# Designing a nanobody against a Clostridium helix-turn-helix protein

The target is a helix-turn-helix domain-containing protein from Clostridium, or possibly one domain of it.

Target sequence: MSKVLFLRRGYAIPQELVADKLGISRKTLRKKEKGEGDFTKSEMIAYTDILKNYDPELTVDEIFFN

Starting nanobody: EVQLQASGGGFVQPGGSLRLSCAASGSTSSIKIMGWFRQAPGKEREFVSAIALTDPAVSYYADSVKGRFTISRDNSKNTVYLQMNSLRAEDTATYYCAPITGRLFSGGYDYWGQGTQVTVSS

The two are predicted to dock like this:
Amino acid sequence: MSKVLFLRRGYAIPQELVADKLGISRKTLRKKEKGEGDFTKSEMIAYTDILKNYDPELTVDEIFFN
Amino acid sequence: EVQLQASGGGFVQPGGSLRLSCAASGSTSSIKIMGWFRQAPGKEREFVSAIALTDPAVSYYADSVKGRFTISRDNSKNTVYLQMNSLRAEDTATYYCAPITGRLFSGGYDYWGQGTQVTVSS
């Protein structure tokens, strides 16, 4: 399980909310969350902005790059 | 305010097992994700494992402990456990539990207790 998928599930964020914000399908999001495809820079930023609603201290680096 | 106390450490031989406990007290209802961290002398503190306190719970592991460590929780007692199997010398460290936040990912220690010592040596 990727860190970003763990955080989304941990905060109970709907898959479709994230997919819509990133501009991708739910299927594509599921694959990228499992590590079966890379997030683009813009997708990482948008995903981080969603997660910051739950923890303002989160950064792109912490979520996607360790 | 929330207080977290790790316990259950000890001295064990390579290949051995230990079970750590993290007891939470105070206003724990706002805690959504709990993590285990460890720090060996002269090294930076590193992430070990996390559990989301959802129903059902979900877990996340550092690559170095995958398949050997299992994180779990007791629903009735606000306690999180770390079952450590197949222990190695490189697992020797002080183990801490804390809520997972951005501060903790970036090395903040506002909620760290004294931790519990795990020593793996022949």

The target site comprises helical residues Lys3, Phe6, Leu7, Arg9, Gly10, Tyr11 and Glu62, and loop residues Met1, Ser2, Ala12, Asp55, Glu57 and Leu58. Numbering is sequential along each chain, without an antibody scheme.

All structures and outcomes here come from computation, not from experiment. Each candidate is made from and compared with the baseline, the best design so far.

## Ala52 to Tyr

Problem: What happens when binder Ala52, in CDR2, becomes Tyr?

Solution: The change is predicted to impair binding greatly. Ala52 rests against target Phe6, whereas the candidate has no reliable pose. Tyrosine may be too bulky here.

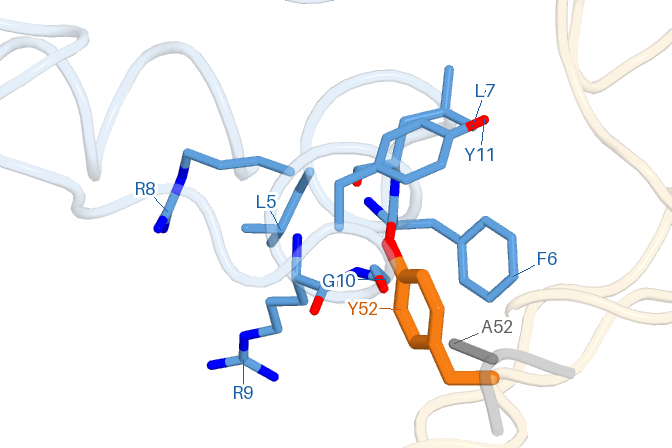
Ala52 to Tyr laid onto the baseline pose near target Phe6, with the old side chain gray, the new orange and target residues blue. Here and below, any dashes link polar atoms that lie close in one sampled model; a bond that most other predictions lack is treated as absent in the text.

## Arg103 to Tyr, Phe105 to Leu, Ser106 to Asp

Problem: How do these CDR3 changes fare together?

Solution: Computed binding goes down. In the baseline, the three positions meet target Glu57, Lys3 and, faintly, Glu62, respectively. The candidate cannot be placed confidently. Losing positive charge and adding negative charge near glutamates may hurt, but no change is isolated.

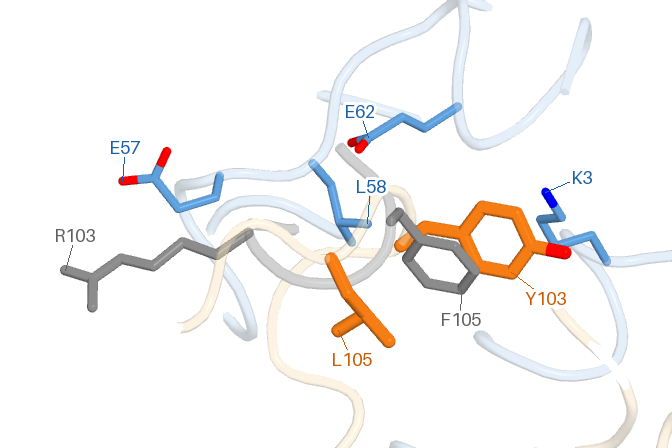
Arg103 to Tyr and Phe105 to Leu laid onto the baseline pose, with target Lys3, Glu57, Leu58 and Glu62.

## Ser106 to Arg

Problem: What does Arg do in place of CDR3 Ser106?

Solution: Computed binding stays about level. Serine grazes target Glu62, and arginine, despite its complementary charge, finds no lasting contact.

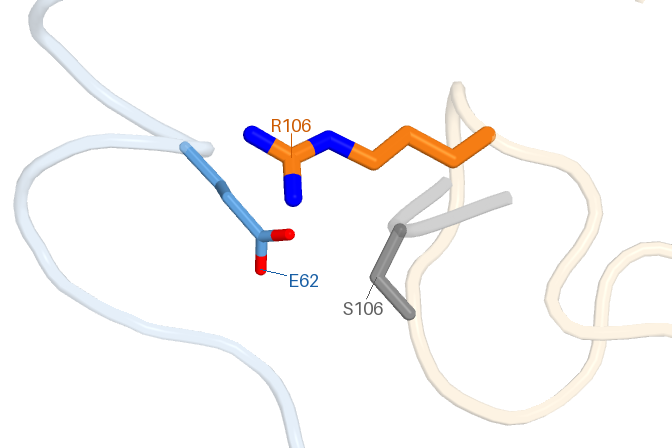
Ser106 to Arg near target Glu62, with the old binder laid onto the new pose.

## Ile33 to Met, Thr54 to His, Thr101 to Ser

Problem: What follows from this set of changes, one in each CDR?

Solution: The candidate is superior by the score and becomes the baseline. Met33 keeps isoleucine's contacts with target Phe6 and Tyr11 and adds Gly10. Where Thr54 only brushes target Arg9 and Gly10, His54 hydrogen-bonds to the Arg9 backbone and lies against Gly10. Position 101 still skims target Asp55.

Elsewhere, binder Asp55 gains a salt bridge to target Arg9, and binder Ala52 loses its packing with Phe6. Longer side chains plausibly cover the surface that glycine leaves open, though no single change can take the credit.

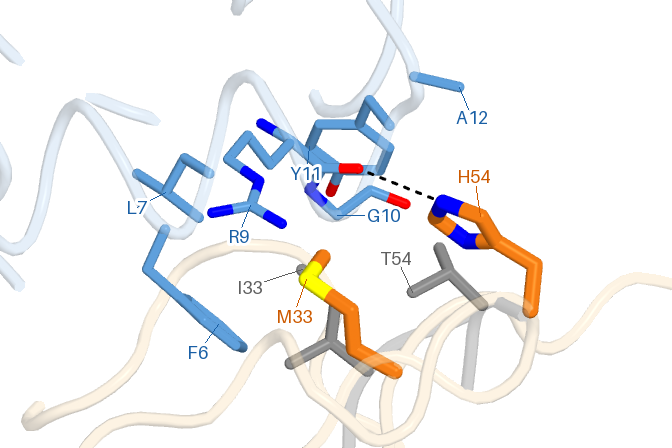
Ile33 to Met and Thr54 to His, with target Phe6, Arg9, Gly10 and Tyr11.

## Ser59 to Phe

Problem: How does CDR2 respond when Ser59 becomes Phe?

Solution: The change is computed to be unfavorable. Both residues have only marginal contact with target Met1 and Phe6, so the ring adds no packing. A salt bridge between binder Arg103 and target Glu57 also disappears, which may contribute.

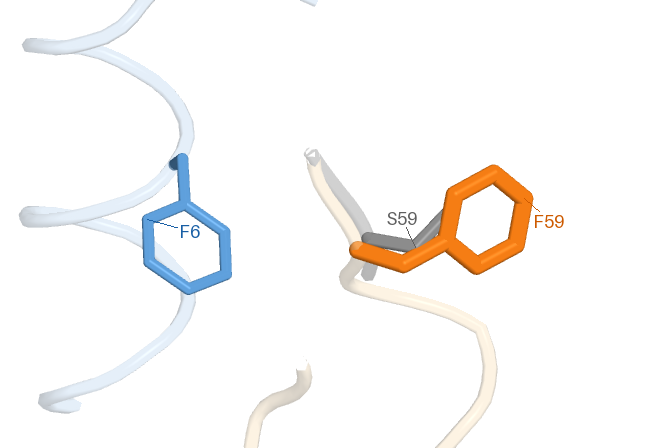
Ser59 to Phe, with target Phe6.

## Arg103 to His

Problem: What is the effect of His replacing Arg103 in CDR3?

Solution: Predicted binding is essentially unchanged. Histidine still lies against target Glu57, and a hydrogen bond replaces the salt bridge, apparently an adequate exchange.

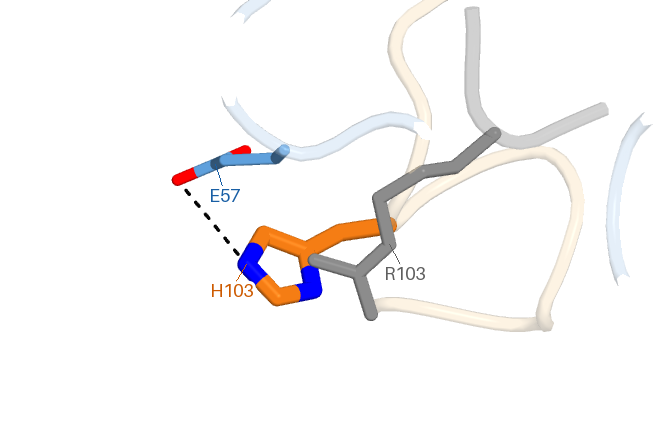
Arg103 to His beside target Glu57, with the old binder laid onto the new pose.

## Ile51 to Lys

Problem: What happens when CDR2 Ile51 becomes Lys?

Solution: The candidate is less likely to bind, by the model. Either residue scarcely reaches target Phe6, so the contacts do not explain the decline.

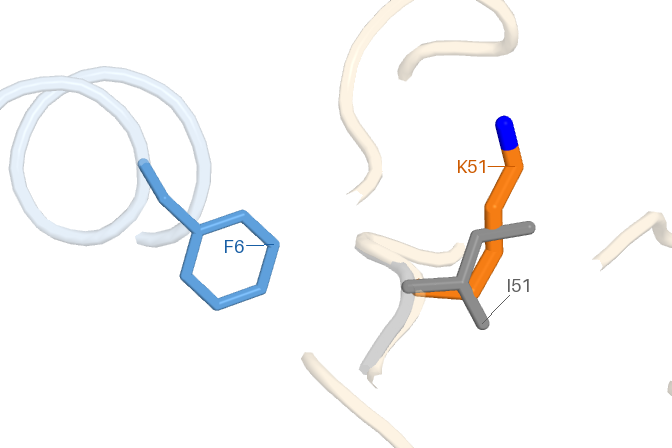
Ile51 to Lys, with target Phe6.

## His54 to Lys, Val58 to Leu, Phe105 to Val

Problem: How does this combination across CDR2 and CDR3 compare?

Solution: It is far inferior by the score, with no dependable pose. In the baseline, His54 engages target Arg9 and Gly10, Val58 sits against Met1, Phe6 and Arg9, and Phe105 meets Lys3. Lysine might repel Arg9, or leucine might crowd its neighbors, but the effects cannot be separated.

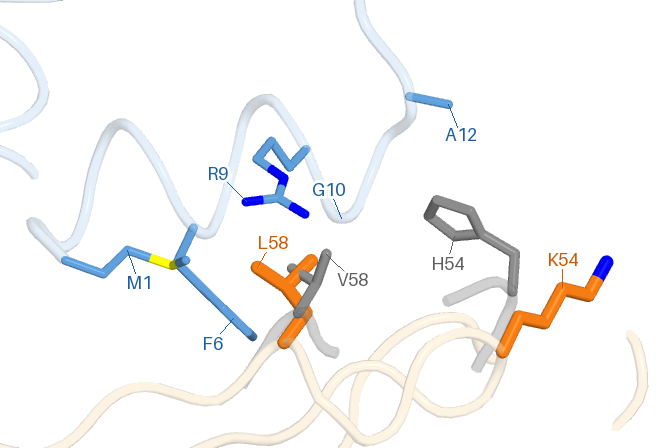
Val58 to Leu and His54 to Lys, with target Met1, Phe6, Arg9 and Gly10.

## Met33 to Ala, His54 to Asp, Ser101 to Thr

Problem: What results when all three CDRs change in this way?

Solution: Computed binding goes down sharply, and no credible pose emerges. Alanine probably cannot match methionine's reach across target Phe6, Gly10 and Tyr11, while aspartate may not reproduce histidine's fit at Arg9 and Gly10. Ser101 has little contact to lose. Any of the three changes could contribute.

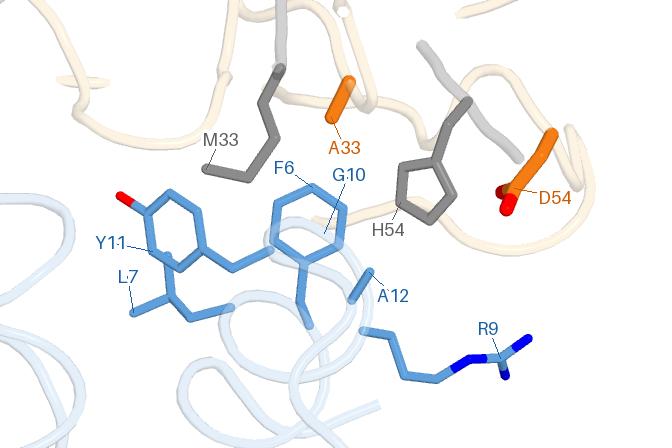
Met33 to Ala and His54 to Asp, with target Phe6, Arg9, Gly10 and Tyr11.

## Ala50 to Ser, Arg103 to Ala, Phe105 to Trp

Problem: What do these CDR2 and CDR3 changes do together?

Solution: They are computed to be highly unfavorable, and the binder sits differently. Position 50 trades target Phe6 for a hydrogen bond to the Gly10 backbone. Position 103 gives up target Glu57 and hydrogen-bonds through its own backbone to Glu62. Trp105 covers target Met1, Ser2 and Phe6 as well as Lys3. These new contacts apparently cannot make up for the original arrangement.

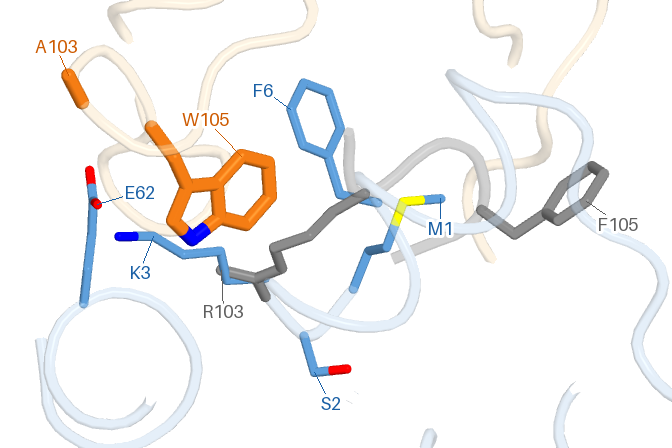
Phe105 to Trp and Arg103 to Ala near target Met1, Lys3, Phe6 and Glu62, with the old binder laid onto the new pose.

## Ala50 to Pro

Problem: How does Pro fare in place of CDR2 Ala50?

Solution: It is predicted to impair binding severely. Alanine nestles against target Phe6, but the candidate has no convincing placement. Proline may distort the backbone beneath that contact.

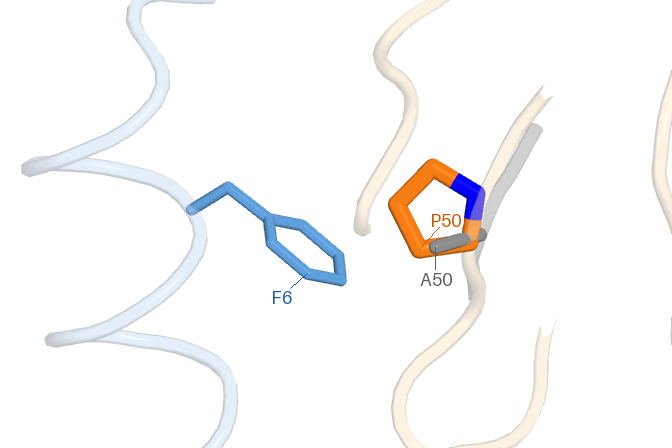
Ala50 to Pro laid onto the baseline pose, with target Phe6.

## Asp55 to Glu

Problem: What happens when binder Asp55, in CDR2, lengthens to Glu?

Solution: By the model, the candidate is much less likely to bind. Aspartate forms a salt bridge with target Arg9, while glutamate leaves the pose uncertain. Since the charge is the same, side-chain geometry probably matters.

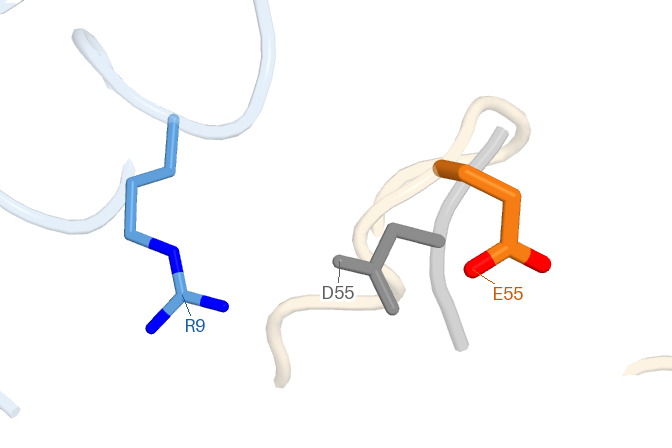
Binder Asp55 to Glu laid onto the baseline pose, with target Arg9.

## Phe105 to Glu

Problem: What comes of replacing CDR3 Phe105 with Glu?

Solution: The candidate is about equal by the score. Phenylalanine leans on target Lys3, and glutamate holds no consistent contact, suggesting that this packing contributes little.

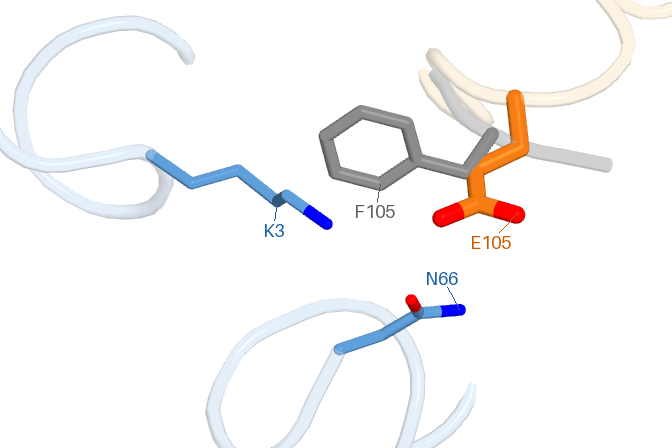
Phe105 to Glu, with target Lys3 and Asn66.

## His54 to Pro, Asp55 to Glu, Ser101 to Thr

Problem: How does the binder respond to these CDR2 and CDR3 changes?

Solution: Computed binding goes down steeply, leaving no trustworthy pose. Both binder residues that bond to target Arg9 are replaced, along with the lightly engaged Ser101. Glu55 alone causes a large predicted loss, so it may suffice to explain this one.

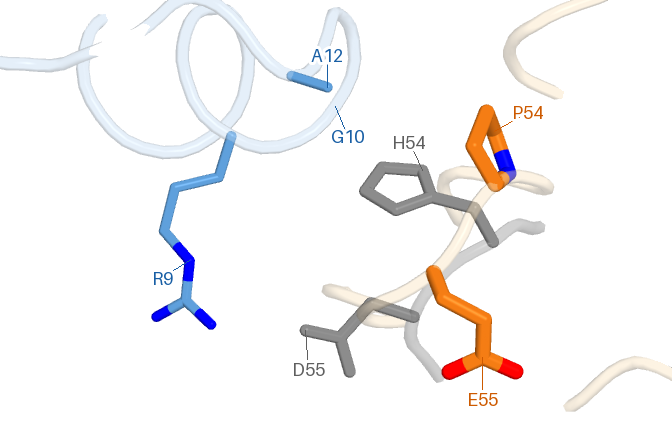
Binder His54 to Pro and Asp55 to Glu, with target Arg9, Gly10 and Ala12.

## Ser101 to Gln

Problem: What does Gln do in place of CDR3 Ser101?

Solution: The change is computed to be roughly neutral. Both residues just skim target Asp55, and new packing between binder Leu104 and target Leu58 brings no clear benefit.

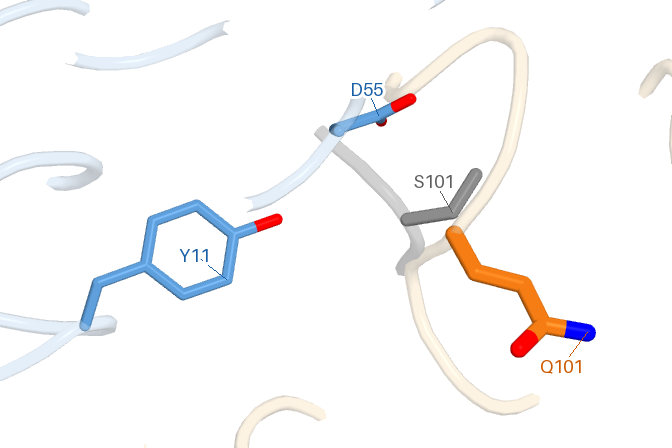
Ser101 to Gln, with target Tyr11 and Asp55.

## Ile100 to Tyr

Problem: What follows when CDR3 Ile100 becomes Tyr?

Solution: The change is predicted to improve binding greatly and is kept. Isoleucine hardly reaches target Tyr11, whereas tyrosine packs against Phe6 and hydrogen-bonds to Lys3. A ring with a polar tip seems well suited to these neighbors.

Nearby, binder Ser101 and Arg103 settle against target Asp55, and the binder's Gly102 backbone hydrogen-bonds to target Lys3. Binder Phe105 loses its packing with that lysine.

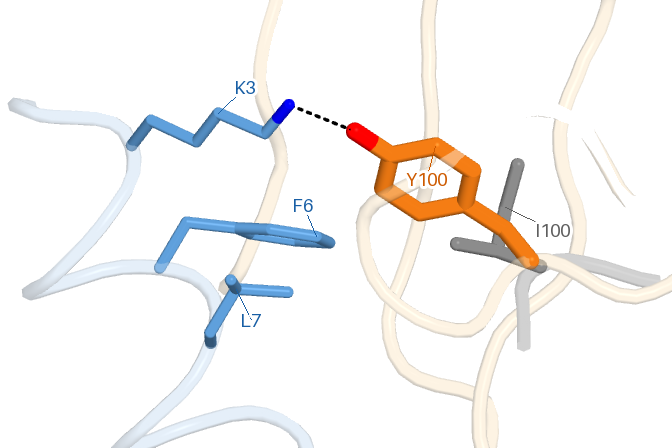
Ile100 to Tyr, with target Lys3, Phe6 and Leu7.

## The final design

The best design carries Ile33 to Met, Thr54 to His, Ile100 to Tyr and Thr101 to Ser. It is far superior to the start by the score, and its interface is predicted with confidence.

Final sequence: EVQLQASGGGFVQPGGSLRLSCAASGSTSSIKMMGWFRQAPGKEREFVSAIALHDPAVSYYADSVKGRFTISRDNSKNTVYLQMNSLRAEDTATYYCAPYSGRLFSGGYDYWGQGTQVTVSS

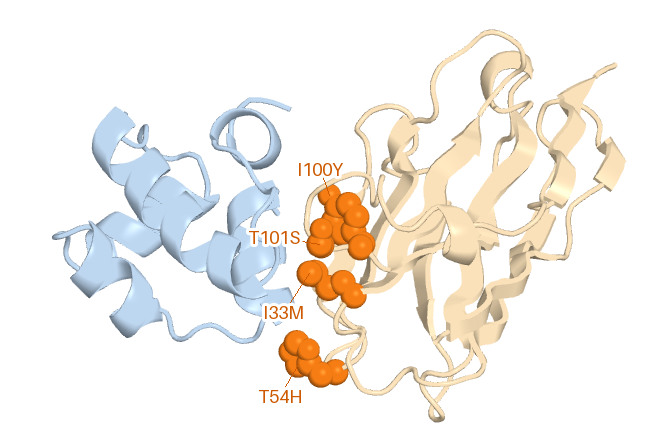
The final complex, with the target pale blue, the binder pale orange and side chains that differ from the start as orange spheres.

## What this target wants from a binder

The predictions favor surrounding target Phe6 with nonpolar and aromatic side chains: binder Met33, a small Ala50, Val58, framework Tyr60 and Tyr100. Tyr100, which also bonds to target Lys3, gives the only gain traced to a single change.

Around this core, they favor well-fitted polar contacts. Binder His54 and Asp55 hold the backbone and side chain of target Arg9, respectively. Binder Ser101 hydrogen-bonds to target Tyr11 and Asp55, and binder Arg103 forms salt bridges with target Asp55 and Glu57. On earlier baselines, Gln101, His103, Glu105 and Arg106 are each tolerated without gain.

In the binder, the predictions argue against bulky aromatics at 52 or 59, proline at 50, lysine at 51 and even the modest lengthening of Asp55 to Glu.